Mutating a minibinder against 5-formyltetrahydrofolate cyclo-ligase

The target was 5-formyltetrahydrofolate cyclo-ligase.

Target sequence: MIRQRRRALTPEQQQEMGQQAATRMMTYPPVVMAPGLHTVAVFLSFDGELDTQPLIEQLWRAGKRVYLPVLHPFSAGNLLFLNYHPQSELVMNKLKIHEPKLDVRDVLPLSRLDVLITPLVAFDEYGQRLGMGGGFYDRTLQNWQHYKMQPVGYAHDCQLVEKLPVEEWDIPLPAVVTPSKVWEW

Starting binder sequence: SLSPKERYSLELIEQQFKTFGEELEKAKENGGSIAEVIEKFLKYMRWLGEDLYKLLNTDNPEDEEYFA

Co-folded model of the target and the binder:
């Protein structure tokens, strides 16, 4: 159901919504107004996800370091985050997803991550989210409150549902940004 | 006192050892192969160690700020 709504968006709608959400994220104080916040992890959109390219470009222009998720080399269902800049070489991983080429200089320890822009399938008015399955982001989020990272969901407005069940593995988010609104809990 | 590169390297190494411990616990709980977890970790740490060694022994003037 939600994938159908997402896939029904035209390329023009995706471009407008992507730009609107990027502008909204860049004016959201925890991302833009904290002078000590320099490192932002973002995802590359696919399958009708909210386009993150406008956000990435605005983060670069604001002098932020941008990071992309990479499949962890030895920890299945887990992620590393690698620096992504305009000259980065992207490669295909075994899931056929583009990721930065693995380079030790580019790996960001989680202790240094300031903002985690989190993909999701659905969210509700109470801050519950449904992830893509496999638990990749949930594993990164498991102890987020013990790190300095600020997780923020990034999704289309149509991914809002009335209520999601509370699951032990689904870590709720303190905020979600959509093209039309900032949701905070 | 540690240089920015040394501090970065320690933080990265510490995270990998924490992840290794988690993988061992998962294998114990789920009946997985401890030997396989060790083998994958050793292969990864050889790559990581070699590249961190090069990083720490290369004098790049931009590193002070980059790893700060």
């Amino acid at each position: 159901m939600i994938r159908q709504r997402r896939r029904a968006l035209t390329p023009e709608q995706q471009q407008e919504m992507g730009q609107q959400a990027a502008t909204r994220m860049m004016t959201y104080p925890p991302v833009v107004m904290a002078p000590g916040l320099h490192t932002v992890a973002v995802f590359l959109s696919f399958d009708g996800e909210l386009d993150t390219q406008p956000l990435i470009e605005q983060l670069w222009r604001a002098g932020k370091r941008v990071y992309l998720p990479v499949l962890h080399p030895f920890s299945a269902g887990n992620l590393l985050f690698l620096n992504y800049h305009p000259q980065s070489e992207l490669v295909m991983n075994k899931l056929k997803i583009h990721e930065p080429k693995l380079d030790v200089r580019d790996v960001l320890p989680l202790s240094r991550l300031d903002v985690l822009i989190t993909p999701l399938v659905a969210f509700d008015e109470y801050g519950q989210r449904l992830g893509m399955g496999g638990g990749f982001y949930d594993r990164t989020l498991q102890n987020w409150q013990h790190y300095k990272m600020q997780p923020v969901g990034y999704a289309h407005d149509c991914q809002l549902v009335e209520k999601l069940p509370v699951e032990e593995w689904d870590i709720p988010l303190p905020a979600v940004v959509t093209p039309s609104k900032v949701w905070e809990w | 006192s540690l240089s920015p590169k040394e501090r970065y390297s320690l933080e990265l190494i510490e995270q990998q050892f924490k992840t290794f411990g988690e993988e061992l616990e998962k294998a114990k709980e789920n009946g997985g192969s401890i030997a396989e977890v060790i083998e994958k970790f050793l292969k990864y740490m050889r790559w990581l160690g070699e590249d961190l060694y090069k990083l720490l022994n290369t004098d790049n003037p931009e590193d002070e700020e980059y790893f700060a």

All structures and binding changes were predicted by computation, and none was confirmed by measurement.

The predicted binding change for R7F+D51I was a large decrease from the start, which remained the working design. Binder Arg7 had grazed target Arg112, and binder Asp51 had rested against target Val104. With both charges replaced by hydrophobic groups, the binder could not be placed reliably, so no contacts explained the loss.

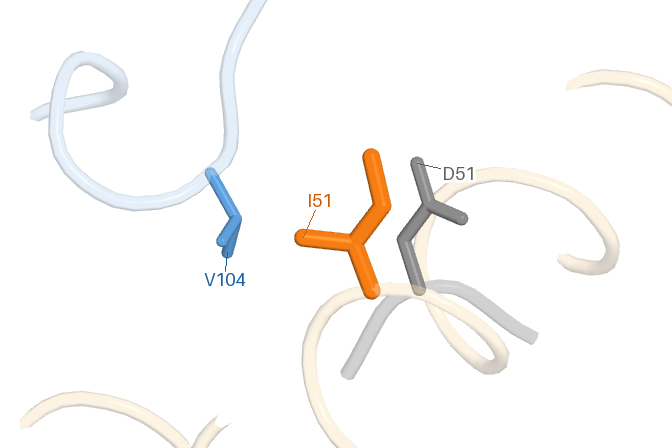
D51I beside target Val104, with the old side chain in gray, the new one in orange and the target in blue. Throughout, dashed lines are the polar contacts of just the one model drawn; the discussion ignores those that don't recur across predictions.

Let's talk about E22K. It was predicted to hurt binding. Binder Glu22 had formed a salt bridge with target Arg139, whereas lysine found no steady partner, and binder Glu23 lost its own bridge to that arginine. Reversing the charge probably spoiled an acidic patch suited to it.

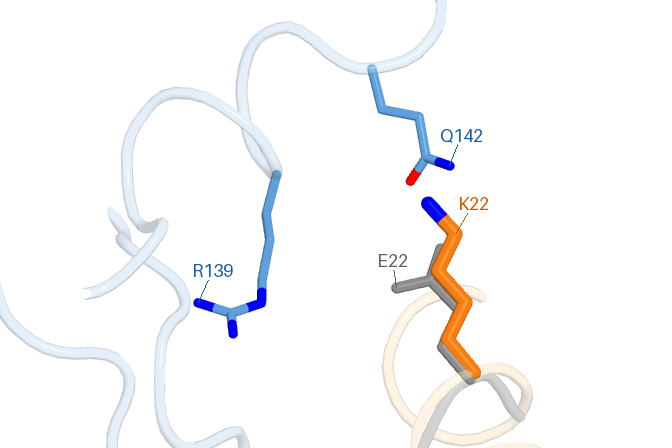
E22K with target Arg139 and Gln142.

With Y8K, predicted binding deteriorated sharply versus the working design. Binder Tyr8 had hydrogen-bonded to the backbone of target Val104 and Val107 and lain against Val107, Pro109 and Arg112. The lysine variant had no dependable placement, suggesting that the ring and its hydroxyl served as an anchor.

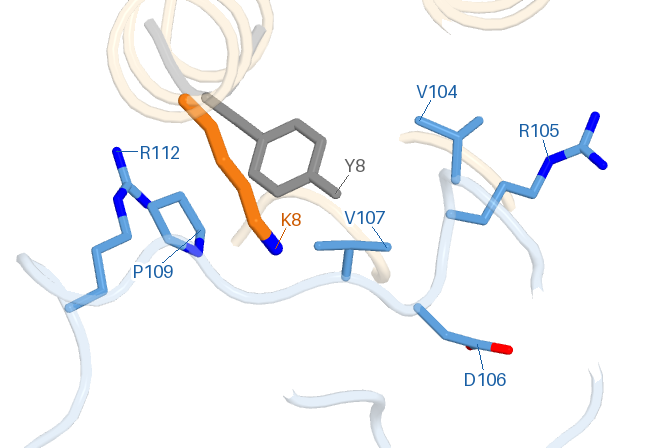
Y8K with target Val104, Val107, Pro109 and Arg112.

Per the model, binding after L52I+D63Y moved downward. Binder Ile52 touched target Val104 as leucine had, but binder Tyr63 only brushed target Arg105, where aspartate had made a salt bridge. Binder Tyr8 gained a hydrogen bond to that arginine's backbone. The missing charge pair was a plausible cause, though neither mutation was tested alone.

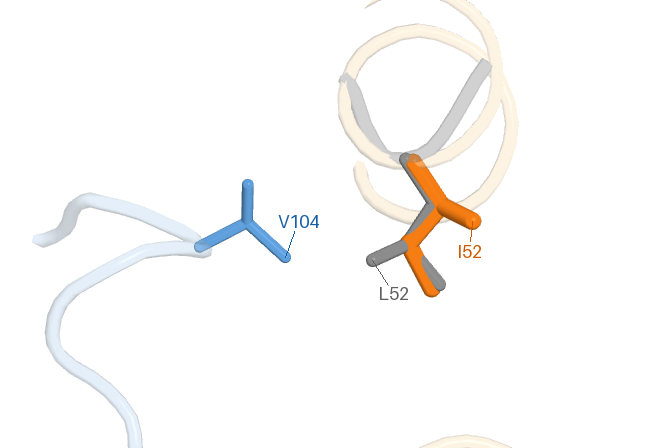
L52I beside target Val104.

L12A+L52V was predicted to be a much worse binder. Binder Leu12 and Leu52 had covered target Val107 and Val104, respectively. Shortening both left the complex uncertain, perhaps because too little hydrophobic surface remained to meet the valines.

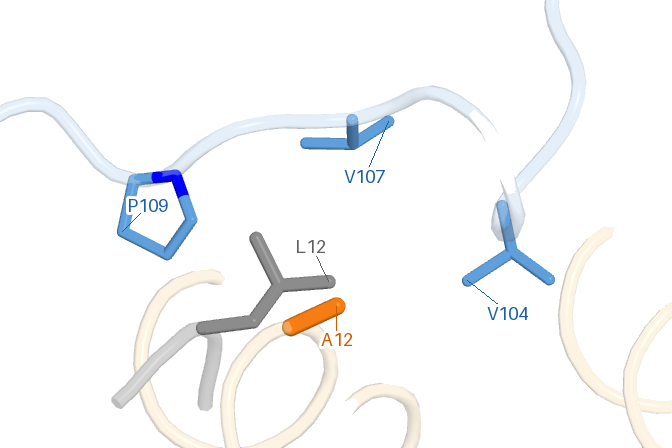
L12A with target Val104, Val107 and Pro109.

Carrying T19D+A68W, the binder was expected to bind about as before, and the variant was not kept. Binder Asp19 retained threonine's contact with target Phe74 and added a hydrogen bond to target His72. Binder Trp68 reached target Thr39, Arg65 and Arg112, where alanine had only skimmed the last. Losses may have offset these gains, as binder Gln16 released target His72 and binder Glu23 left target Phe74.

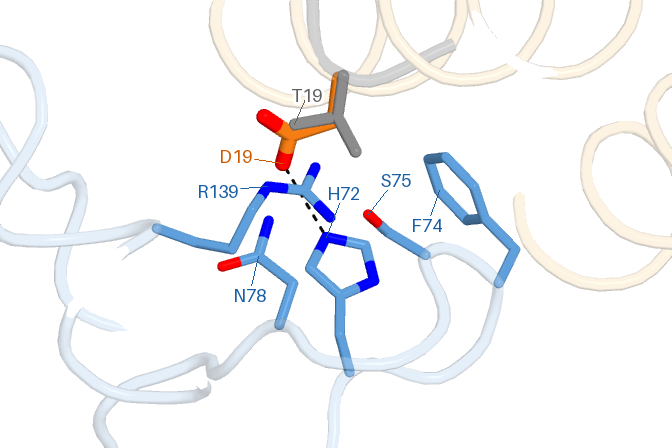
T19D with target His72, Phe74 and their neighbours.

The computed binding change for L12M+F67A was a steep decrease. Binder Leu12 had touched target Val107, while binder Phe67 had lain against target Arg105 and hydrogen-bonded through its backbone to target Arg112. No trustworthy arrangement emerged afterwards. Losing the ring, introducing a flexible methionine, or both could have been responsible.

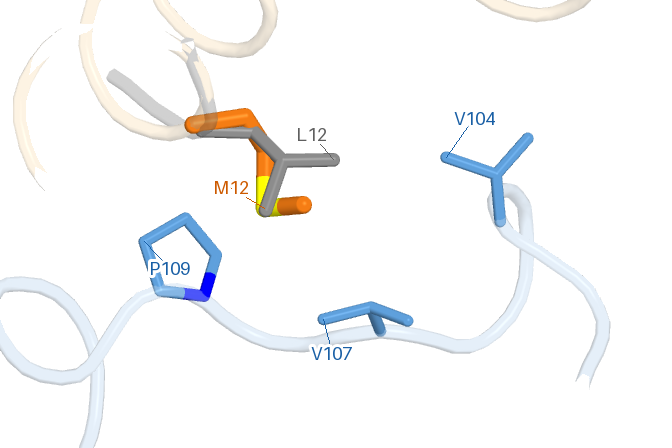
L12M with target Val104, Val107 and Pro109.

Consider Q15E+E23D. It was predicted to help binding and became the working design. Binder Glu15 kept glutamine's hydrogen bond to the backbone of target Leu110 and added contact with target Pro109. The shorter binder Asp23 left target Phe74 but preserved the hydrogen bond to Ser75 and salt bridge to Arg139. Binder Tyr66 gained a bond to the backbone of target Arg105, while binder Gln16 lost its bond to target His72. Extra negative charge may have suited this arginine-rich surface, but the mutations shared the credit.

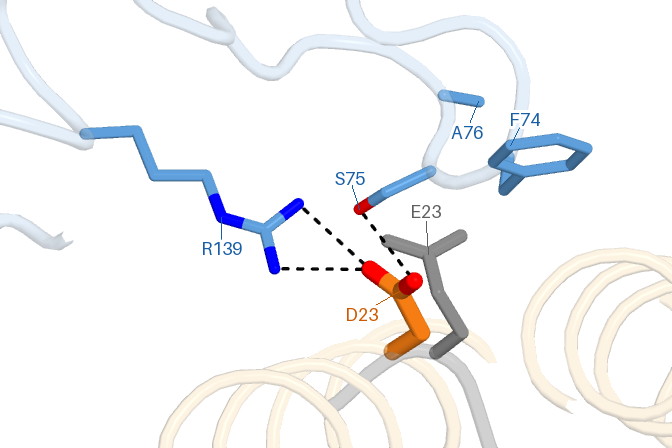
E23D with target Phe74, Ser75, Ala76 and Arg139.

With L48N+Y66I, modelled binding deteriorated greatly versus the new working design. Binder Leu48 had only grazed target Val104, and asparagine made no lasting contact. Binder Tyr66 had hydrogen-bonded to target Arg65, Asn83 and Arg105, whereas isoleucine merely brushed Arg105. The binder shifted and its Glu22 lost the bridge to target Arg139, suggesting that local changes had disturbed the wider interface.

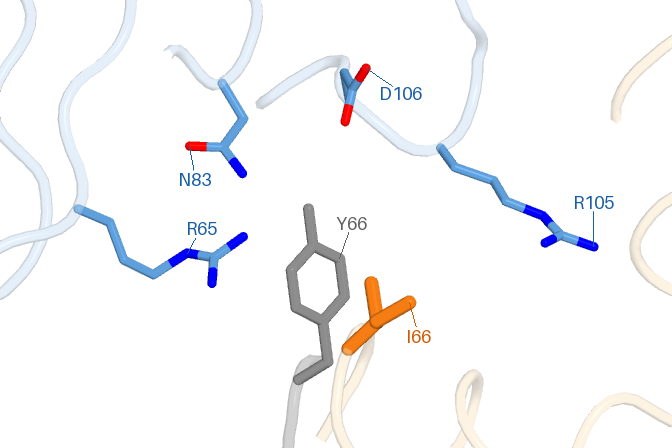
Y66I with target Arg65, Asn83, Arg105 and Asp106.

According to the model, binding after Y66H+F67L moved downward. Both binder positions kept their backbone-mediated hydrogen bonds. However, binder His66 lost the bond to target Asn83 and leaned on target Arg105 instead of Arg65, while binder Leu67 lacked phenylalanine's contact with Arg105. Large aromatic rings probably fitted these long arginine side chains better.

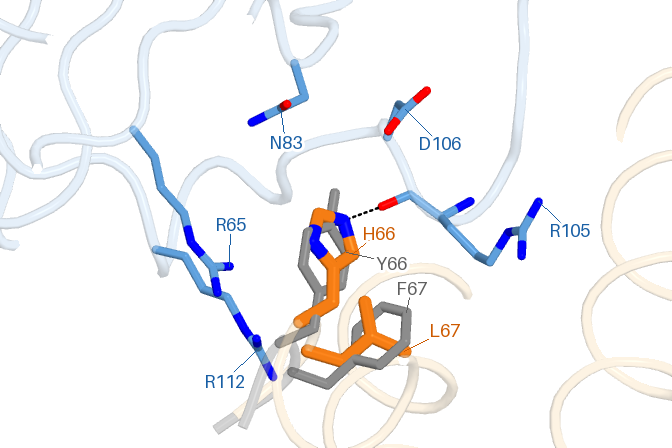
Y66H+F67L with target Arg65, Asn83, Arg105 and Arg112.

T19I+D51Q was predicted to be a better binder and became the working design. Binder Thr19 had by then made only glancing contacts, whereas isoleucine settled against target Phe74. Binder Gln51 touched target Val104 as aspartate had, and binder Gln16 regained its bond to target His72. A nonpolar group beside the ring and an uncharged one beside the valine could each have helped.

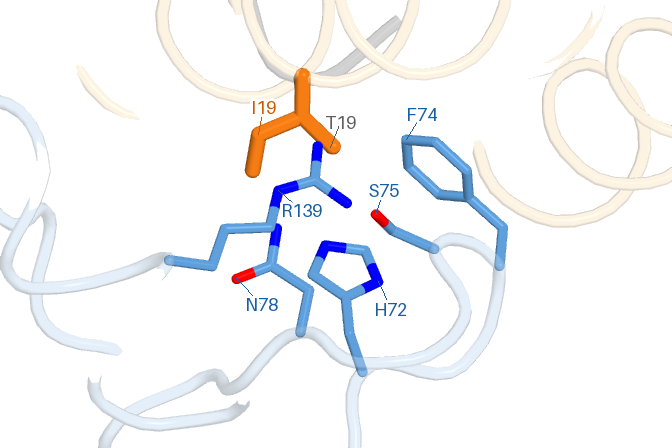
T19I with target His72, Phe74 and their neighbours.

Carrying E15N+A68W, the binder was expected to bind less readily. Binder Asn15 lost the hydrogen bond to the backbone of target Leu110, probably because it was too short. Binder Trp68 again reached target Thr39, Arg65 and Arg112, and binder Glu11 gained a bond to target Ser111, but binder Ile19 and Phe41 left target Phe74. New contacts alone did not ensure a better prediction.

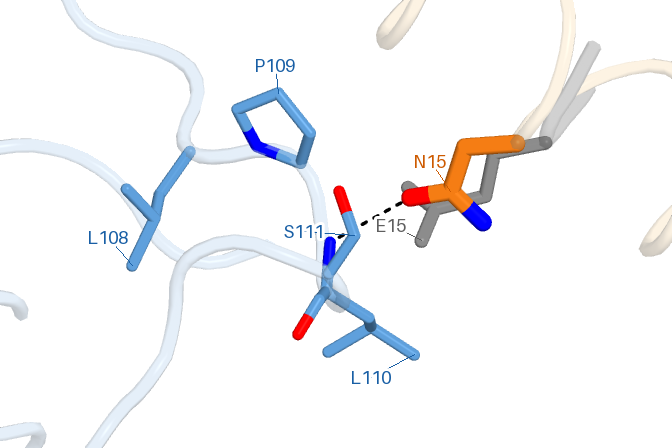
E15N with target Leu108, Pro109, Leu110 and Ser111.

The predicted binding change for E15H+L48H was a decrease. Binder His15 still touched target Pro109 and Leu110 but lacked the backbone hydrogen bond. Binder His48 met target Val104 more fully than leucine had, while binder Tyr66 lost its bond to target Arg105. Both replacements of binder Glu15 thus pointed to the value of its hydrogen bond, though neither was isolated.

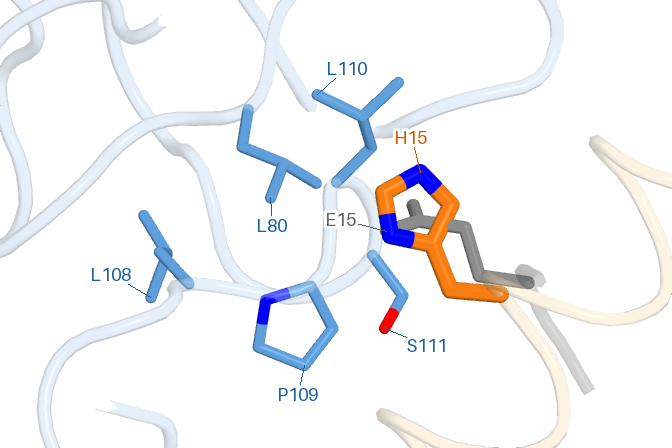
E15H with target Pro109, Leu110 and their neighbours.

Let's turn to Q16A. It was predicted to help binding and became the working design. Binder Gln16 had hydrogen-bonded to target His72, whereas alanine nestled against target Phe74. A few contacts elsewhere lapsed, including that of binder Tyr8 with target Pro109. A small nonpolar residue may have fitted better here, since a hydrogen bond does not always repay the cost of desolvating and ordering a long side chain.

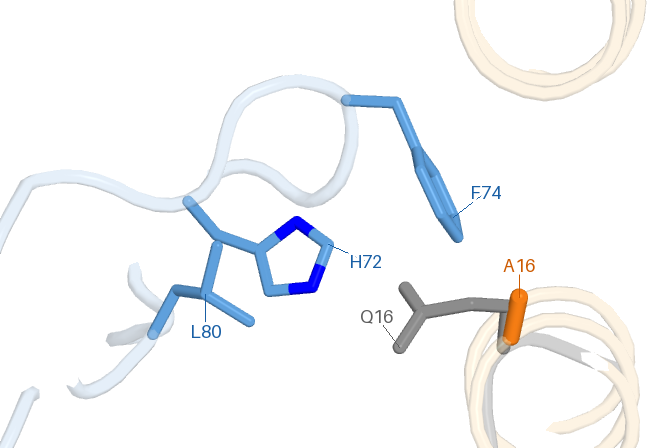
Q16A with target His72, Phe74 and Leu80.

With E11D+Q51Y, computed binding deteriorated versus the working design. Binder Asp11 kept the salt bridge to target Arg112 and touched Pro109, while binder Tyr51 reached target Arg105 as well as Val104. Despite some gains elsewhere, binder Tyr8, Ala16 and Leu52 lost packing against target Val107, Phe74 and Val104, respectively, which may have cost more.

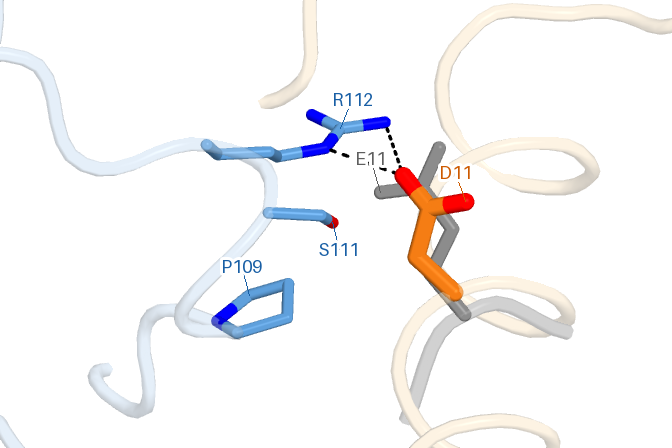
E11D with target Pro109, Ser111 and Arg112.

The best design carried Q15E+Q16A+T19I+E23D+D51Q. It was predicted to bind far better than the start, with a confidently modelled interface.

Final binder sequence: SLSPKERYSLELIEEAFKIFGEDLEKAKENGGSIAEVIEKFLKYMRWLGEQLYKLLNTDNPEDEEYFA

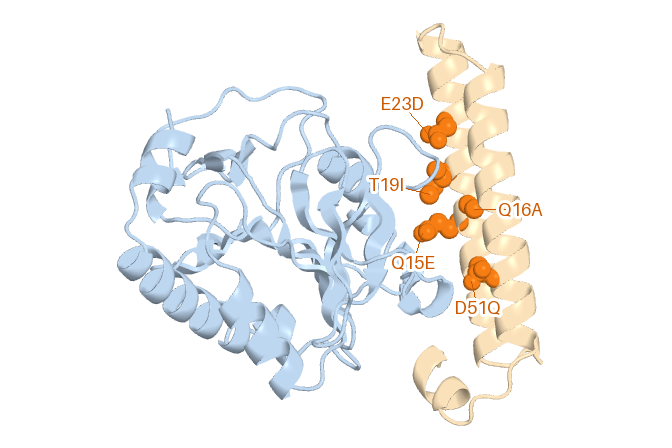
The final complex, with the target in pale blue, the binder in pale orange and the mutated side chains as orange spheres.

Against this target, the predictions favored a binder with tyrosine at 8 and leucines at 12 and 52 to cover target Val104 and Val107. Around target Phe74, they favored alanine at binder position 16 and isoleucine at 19, alongside binder Phe20, Phe41 and Tyr44. Acidic binder residues met the target's arginines: 11 paired with Arg112, 22 and 23 with Arg139, and 63 with Arg105. Binder position 15 appeared to need a hydrogen-bonding side chain able to reach the backbone of target Leu110, such as glutamate, and positions 66 and 67 large aromatic rings. The predictions disfavored lysine at binder positions 8 and 22 and, less certainly because the mutations came in pairs, trimming the leucines, replacing those rings or removing the charge at 63.